# Point mutations in a minibinder against UPF0122 protein SY88_06730

The target was the UPF0122 protein SY88_06730 from Bacillota.

Target sequence: MVSKMTRMGWLYDFYGPLLTERQRELLELYYHHDLSLGEIAEQYAVSRQAVYDTLRRTERLLEDYESRLGLMAKFLRRRRQLERLAALLAEETQGTGDCRLQEARDLVRIMLSGEQE

Starting minibinder, 68 residues: PPSPAETAEAERGFRAVLAYALETGDPIETGEKLLDIVAPRLTPEKIAKYRRVLDAGFAERDRRRRAQ

Computed backbone of the complex, before any changes:
Amino acid sequence: MVSKMTRMGWLYDFYGPLLTERQRELLELYYHHDLSLGEIAEQYAVSRQAVYDTLRRTERLLEDYESRLGLMAKFLRRRRQLERLAALLAEETQGTGDCRLQEARDLVRIMLSGEQE
Amino acid sequence: PPSPAETAEAERGFRAVLAYALETGDPIETGEKLLDIVAPRLTPEKIAKYRRVLDAGFAERDRRRRAQ
């Protein structure tokens, strides 16, 4: 299981443009610049609870976008397919038979079509 | 109702995420879901504009599939 920091970084990369500027700033201060809730609260002249509530709402919004759009899941699936293809090609250089080449060709075909179950 | 600044921001976000989705291979279906996400922040005129753009993409995709 990836860390929450890593997951939020990926979701931010995909969906950050859908957030308001304030929401993007909050995530960057907290996740990229490692400011505490108290430090952010001081910077915005609001309570720590207000920062926490806004942070949680923004995180839920990113998860909702992913649940509806699936861009991160598609990216991760495509990366796993590329990793499998690389492994199959390494086996081919060791002289394994036509089955490995056929699987590699099928995987490339799937990736090029954008279809995957 | 959304302010003009909120609408402009939503429109920029829609275009940015749609452009990324085009690179990953399924933009028409993703575009419809994306439009639904941003629609509350857009004017009815802009919603109608983007629905037309997406509908044109479906028609072009259908033509390509018949040609293959």

Every structure and binding outcome here was predicted by computer, and none was measured.

## Mutant 1: Arg41Gly

Binder Arg41 sat in the loop after helix 2 and hydrogen-bonded to the backbone of target Leu18. Replacing it with glycine was predicted to destabilize the complex, so the starting design remained the current lead. The mutant could not be placed reliably on the target. Losing the long, charged side chain or loosening the loop may have been responsible.

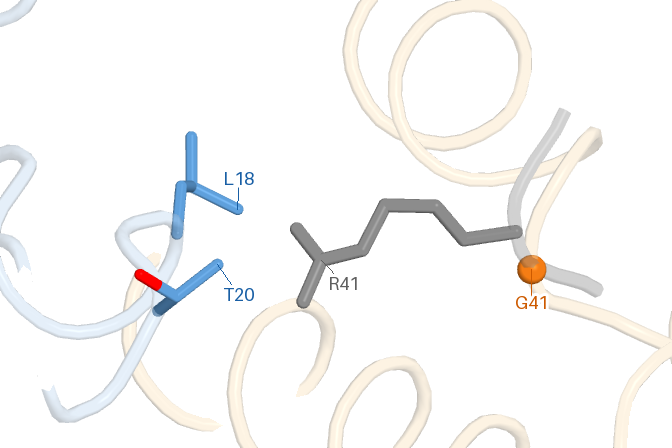
Arg41Gly beside target Leu18 and Thr20, with the old side chain in gray, the new residue in orange and the target's residues in blue. Only one of the repeated predictions is pictured each time, with dashes for its possible hydrogen bonds; the text follows the consensus of the predictions, so the two can differ.

## Mutant 2: Arg41Ile

The same arginine, with its bond to the target's Leu18 backbone, was next changed to isoleucine. This mutant was predicted to bind worse and was dropped. Its binding geometry was too uncertain to read contacts from, though a short, branched hydrocarbon was plausibly a poor partner for polar backbone atoms.

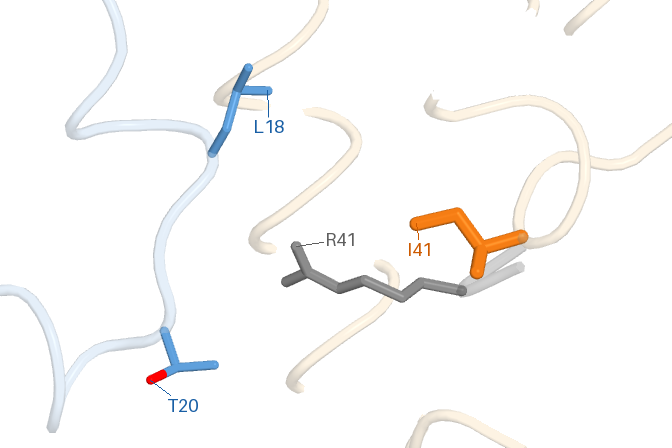
Arg41Ile with target Leu18 and Thr20.

## Mutant 3: Arg41Phe

Phenylalanine put an aromatic ring in place of the arginine that reached target Leu18. The predicted effect was negative, and the current lead stood. Again no trustworthy arrangement emerged. Since bulk did not substitute for arginine, the starting design probably relied on a flexible, polar or positively charged side chain here.

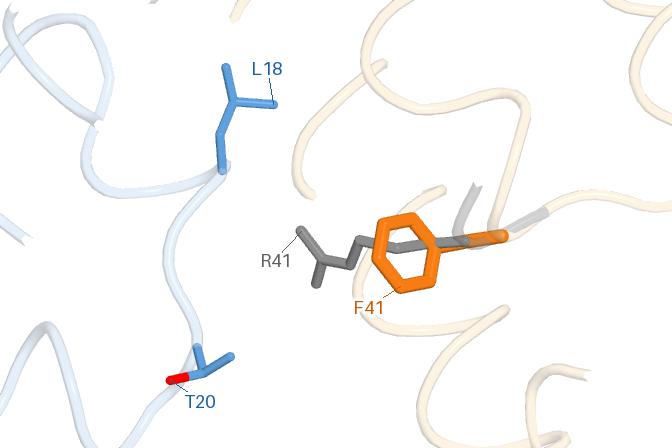
Arg41Phe near target Leu18 and Thr20.

## Mutant 4: Ala21Met

Ala21, on binder helix 1, only grazed target Leu71. Extending it to methionine was predicted to stabilize the complex greatly, and this mutant became the current lead.

Met21 lay against both Leu69 and Leu71 of the target. Nearby, binder Tyr20 gained contact with target Leu71, binder Thr30 settled against target Leu69, and binder Asp26 formed a salt bridge with target Lys74, while binder Val17 lost its contact with target Pro17. The pliable, nonpolar methionine probably filled space that alanine had left open and helped seat its neighbours.

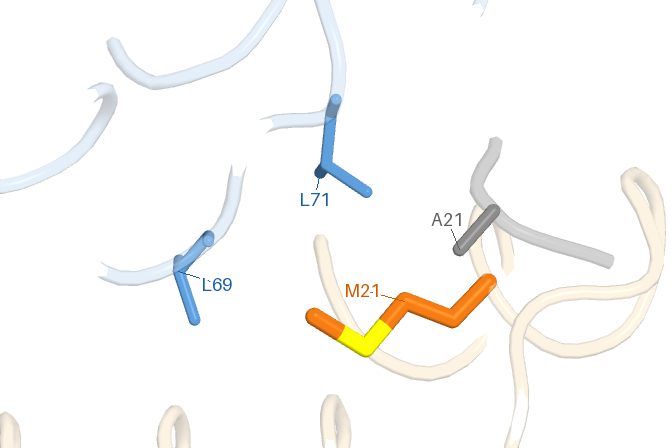
Ala21Met with target Leu69 and Leu71.

## Mutant 5: Arg65Lys

With Met21 in place, binder Arg65, a helix 3 residue with no lasting target contact, became lysine. Predicted binding was essentially unchanged, and the mutation was not kept. Lysine found no steady partner either, as seemed reasonable for a swap that preserved charge outside the interface.

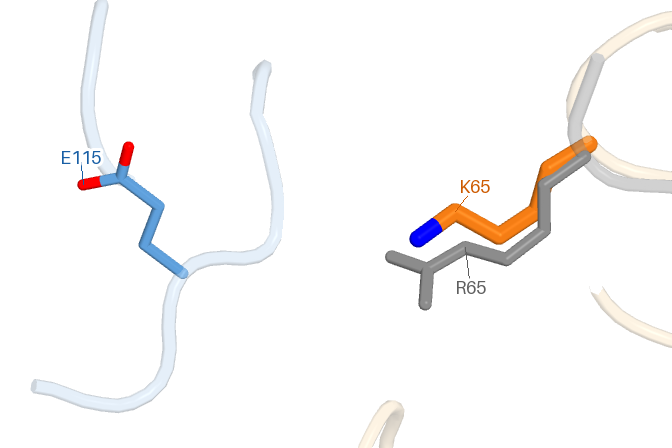
Arg65Lys with target Glu115.

## Mutant 6: Glu9Arg

This mutation reversed a charge on binder helix 1. In the starting design, Glu9 had rested on target Thr20, hydrogen-bonded to the backbone of target Glu21 and paired with target Arg24. In the current lead it kept the Thr20 contact but lay near the like charge of Glu21.

The mutant was predicted to bind far worse and was set aside. Arg9 made no salt bridge to Glu21, left Thr20 and merely brushed target Pro17. A bulky cation may have been unwelcome near target Arg24, although the contacts did not establish that.

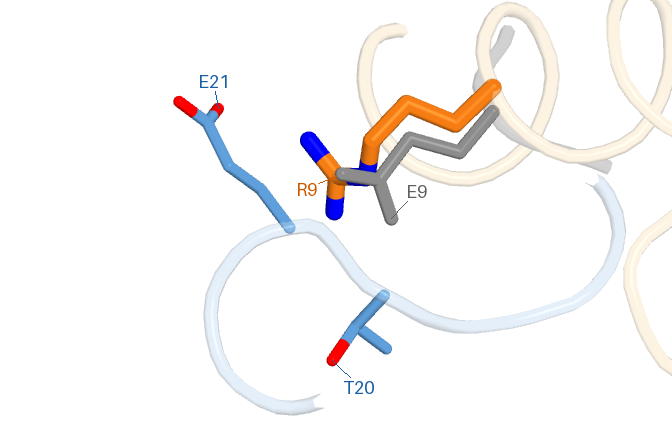
Glu9Arg beside target Thr20 and Glu21.

## Mutant 7: Phe14Val

Binder Phe14, on helix 1, made only glancing contact with target Leu18. Shrinking it to valine had a strongly negative predicted effect, so phenylalanine stayed. Valine touched Leu18 just as lightly, leaving the result unexplained by target contacts. The ring may have supported the binder's own core and so held the binding helices in position.

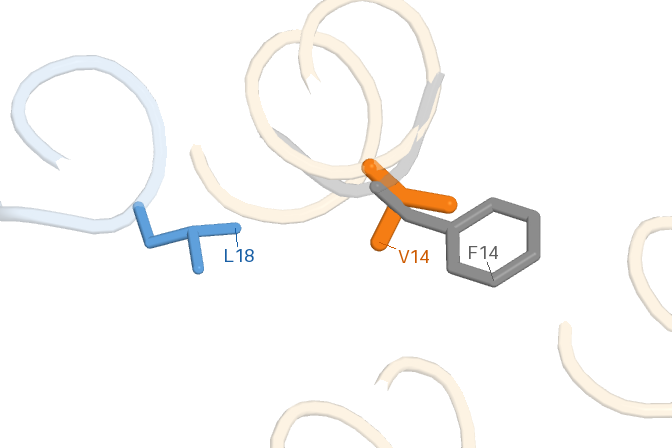
Phe14Val with target Leu18.

## Mutant 8: Gln68Asn

The binder's last residue, Gln68, had no persistent contact with the target and was shortened to asparagine. The predicted effect was neutral, and the current lead was retained. Asn68 was equally unengaged. Binder Asp26 gained some packing against target Lys74, perhaps through a small shift in the modelled pose.

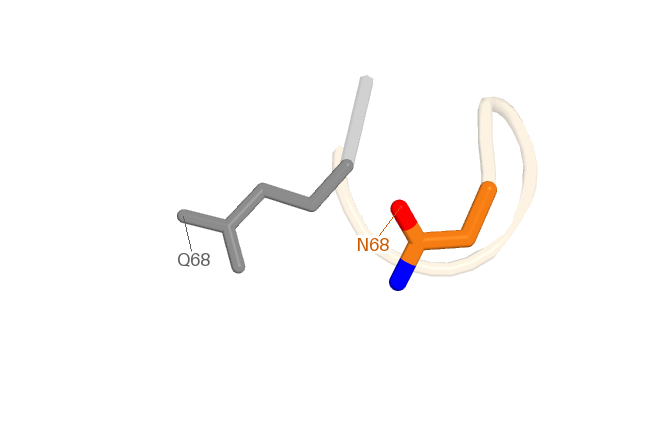
Gln68Asn, with the old binder laid onto the new pose and no target residue close enough to draw.

## Mutant 9: Asp26Gln

Asp26, in the loop between binder helices 1 and 2, formed the salt bridge with target Lys74. With glutamine there, the design was predicted to bind better, and it became the current lead, now carrying Met21 and Gln26.

Gln26 hydrogen-bonded to Lys74 and packed against both that lysine and target Leu71. Its extra methylene probably let it reach the hydrophobic patch while keeping a polar link, which seemed to outweigh the lost charge pair.

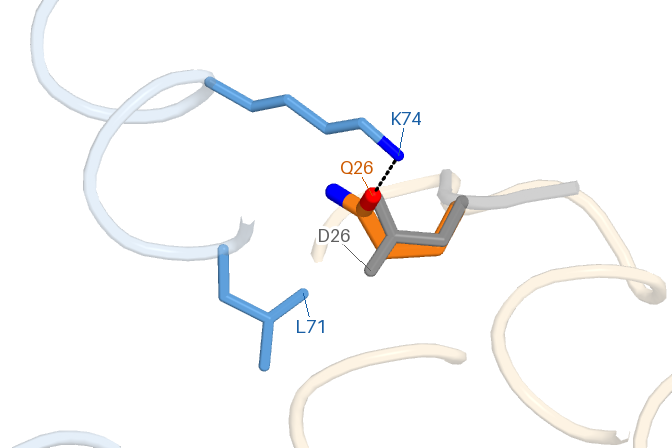
Asp26Gln with target Leu71 and Lys74.

## Mutant 10: Lys33Arg

On binder helix 2, Lys33 skimmed target Arg68 and Leu69. Changing it to arginine made no appreciable difference to predicted binding, so lysine was kept. Arg33 had the same marginal contacts, suggesting that one long, positive side chain served as well as another at this edge.

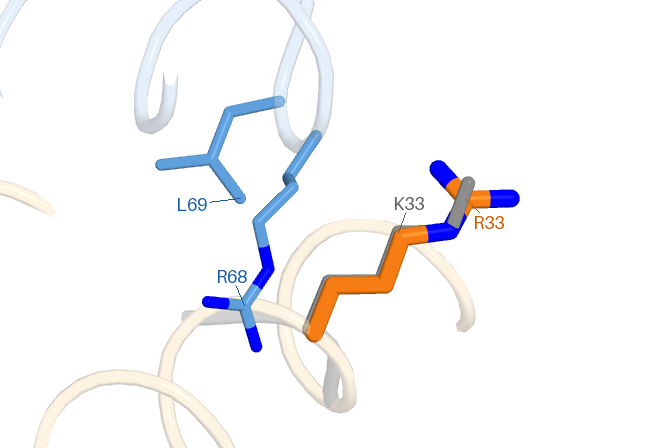
Lys33Arg near target Arg68 and Leu69.

## Mutant 11: Lys33Ile

Isoleucine then replaced the same lysine, which lay just within reach of target Arg68 and Leu69. The mutation was predicted to destabilize the complex and was not carried forward.

Ile33 nevertheless packed against both residues, while binder Glu9 regained its salt bridge with target Arg24 and no longer lay close to the charge of target Glu21. These apparent gains did not explain the outcome. A beta-branched, nonpolar residue may have suited this probably exposed helical position poorly.

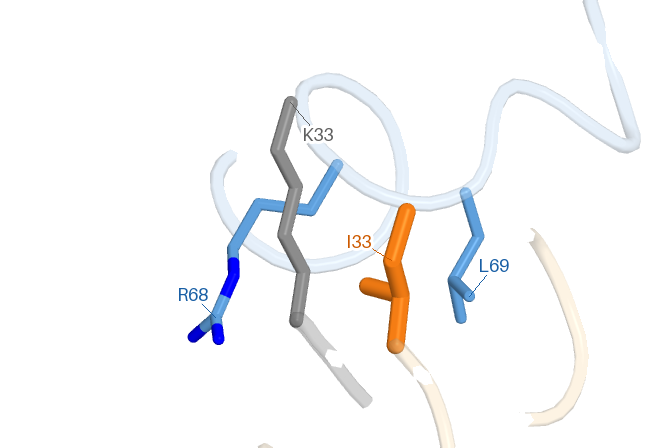
Lys33Ile with target Arg68 and Leu69.

## Mutant 12: Ile37Phe

Binder Ile37, on helix 2, nestled against target Tyr65, Arg68 and Leu69. Enlarging it to phenylalanine was predicted to destabilize the complex severely, and the current lead stood.

Phe37 kept those partners and also reached target Asp64, but binder Leu34 lost its contact with target Leu69. The rigid ring was probably too large for the site and disturbed the packing one helical turn away.

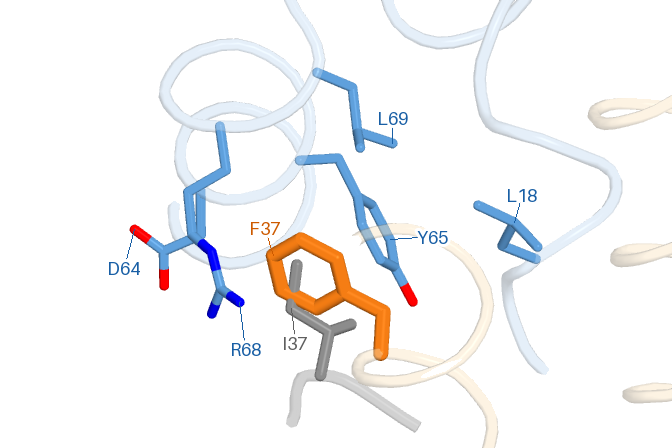
Ile37Phe among target Leu18, Asp64, Tyr65, Arg68 and Leu69.

## Mutant 13: Leu34Met

Leu34, also on binder helix 2, bridged target Leu18 and Leu69. The methionine mutant was predicted to bind about as well as the current lead and was not adopted. Met34 held both contacts, and binder Val17 returned to target Pro17. The site seemed to accept either of these similarly sized hydrophobic residues.

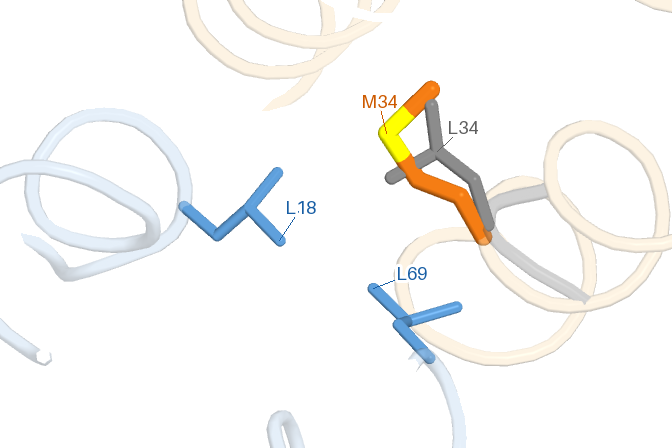
Leu34Met with target Leu18 and Leu69.

## Mutant 14: Glu9Met

In the current lead, binder Glu9 was notable only for lying near the like charge of target Glu21. Substituting methionine left predicted binding about level, and glutamate stayed.

Met9 lay against target Leu19 and Thr20, with the repulsion gone. The acid therefore appeared dispensable, which suggested that Glu9Arg had suffered from what arginine introduced, although that mutation was made in an earlier lead.

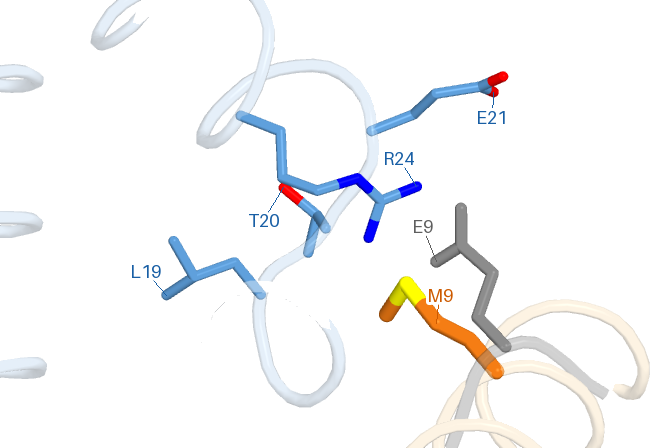
Glu9Met beside target Leu19, Thr20, Glu21 and Arg24.

## Mutant 15: Lys33Glu

Glutamate reversed the charge of binder Lys33, which lightly touched target Arg68 and Leu69. The predicted effect was negligible, and the current lead was unchanged.

Glu33 packed against both residues and formed a salt bridge with Arg68. The cost of taking water away from the charges may have offset their attraction. Across its variants, this position tolerated flexible side chains of either charge better than isoleucine.

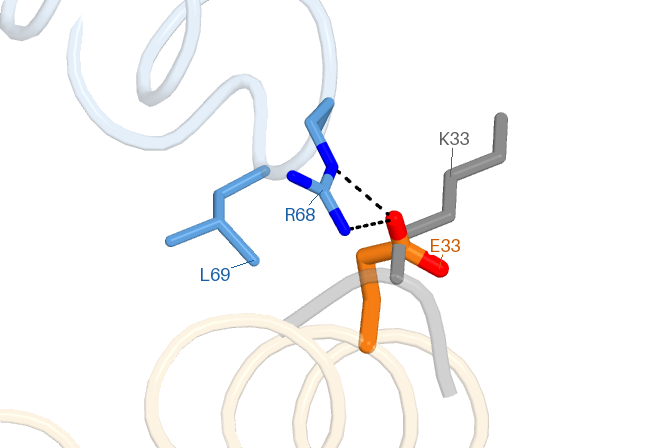
Lys33Glu with target Arg68 and Leu69.

## Mutant 16: Arg41Lys

Binder Arg41, still hydrogen-bonded to the backbone of target Leu18, was changed to lysine. The complex was predicted to be about as stable as before, and arginine was retained.

Lys41 lacked the hydrogen bond and only brushed Leu18, so a long, positive side chain may have mattered more than that particular bond. However, glycine, isoleucine and phenylalanine had been tried before Met21 and Gln26 were present, and the later interface may simply have been more forgiving.

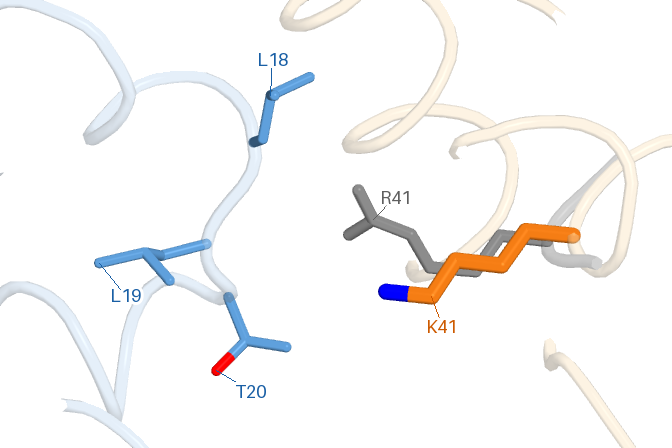
Arg41Lys near target Leu18, Leu19 and Thr20.

## Mutant 17: Pro27Asp

Pro27, next to Gln26 in the binder's loop, made faint contact with target Lys74. Aspartate there was predicted to bind neither better nor worse, and was not kept. Asp27 formed no stable target contact, so placing an acid in the lysine's neighbourhood was apparently not enough to create a salt bridge.

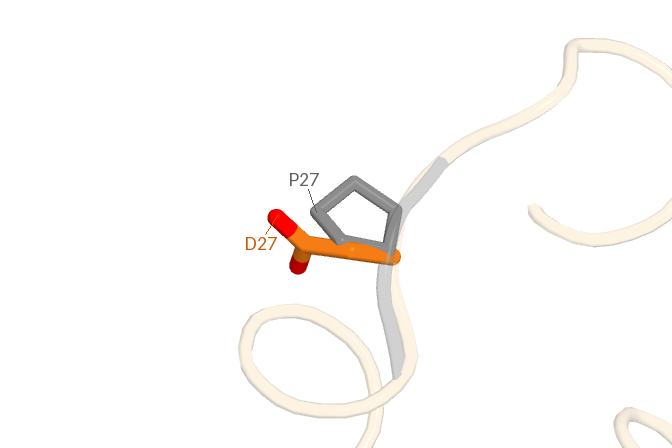
Pro27Asp, with the old binder superimposed on the new pose and no target residue near enough to show.

## The final design

The best design was mutant 9, which carried Ala21Met and Asp26Gln. It was predicted to bind far better than the starting design, and its interface was modelled with confidence.

Final sequence: PPSPAETAEAERGFRAVLAYMLETGQPIETGEKLLDIVAPRLTPEKIAKYRRVLDAGFAERDRRRRAQ

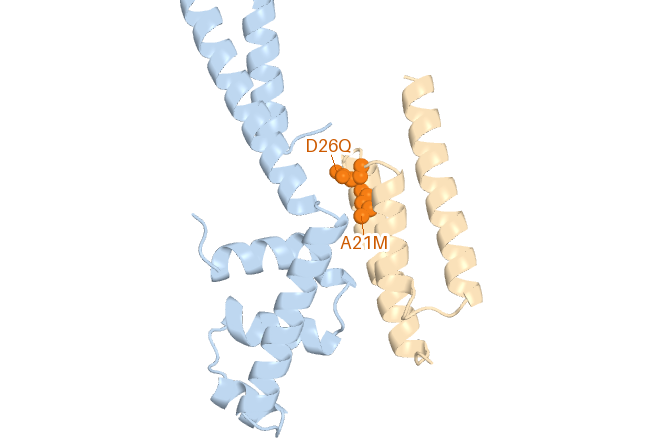
The whole final complex, with the target in pale blue, the binder in pale orange and the changed side chains, Met21 and Gln26, as orange spheres.

## What this target wanted from a binder

The predictions favored closely fitted, largely nonpolar side chains over the target's Leu18, Leu69 and Leu71 and their neighbours. On binder helix 1, Ala16 met target Pro17, Val17 met target Leu18, and Tyr20 covered target Phe14 and Leu71. The largest predicted gain came from a long, flexible hydrophobic residue at binder position 21, spanning target Leu69 and Leu71. On helix 2, Thr30, leucine or methionine at 34, and the compact Ile37 gathered around target Leu69, with position 34 also reaching target Leu18, and Ile37 reaching target Tyr65 and Arg68.

At the binder's margins, the predictions favored glutamine over aspartate at 26, where it could both pack and hydrogen-bond to target Lys74, along with a flexible residue of either charge at 33 and arginine at 41, with lysine tolerated in the final background. Position 9 accepted glutamate or methionine.

The changes they disfavored were arginine at 9, shrinking Phe14 to valine, isoleucine at 33, phenylalanine at 37, and glycine or the tested hydrophobic residues at 41. Added contacts did not reliably improve predicted binding; both mutations that did improve it lengthened a side chain toward target Leu71.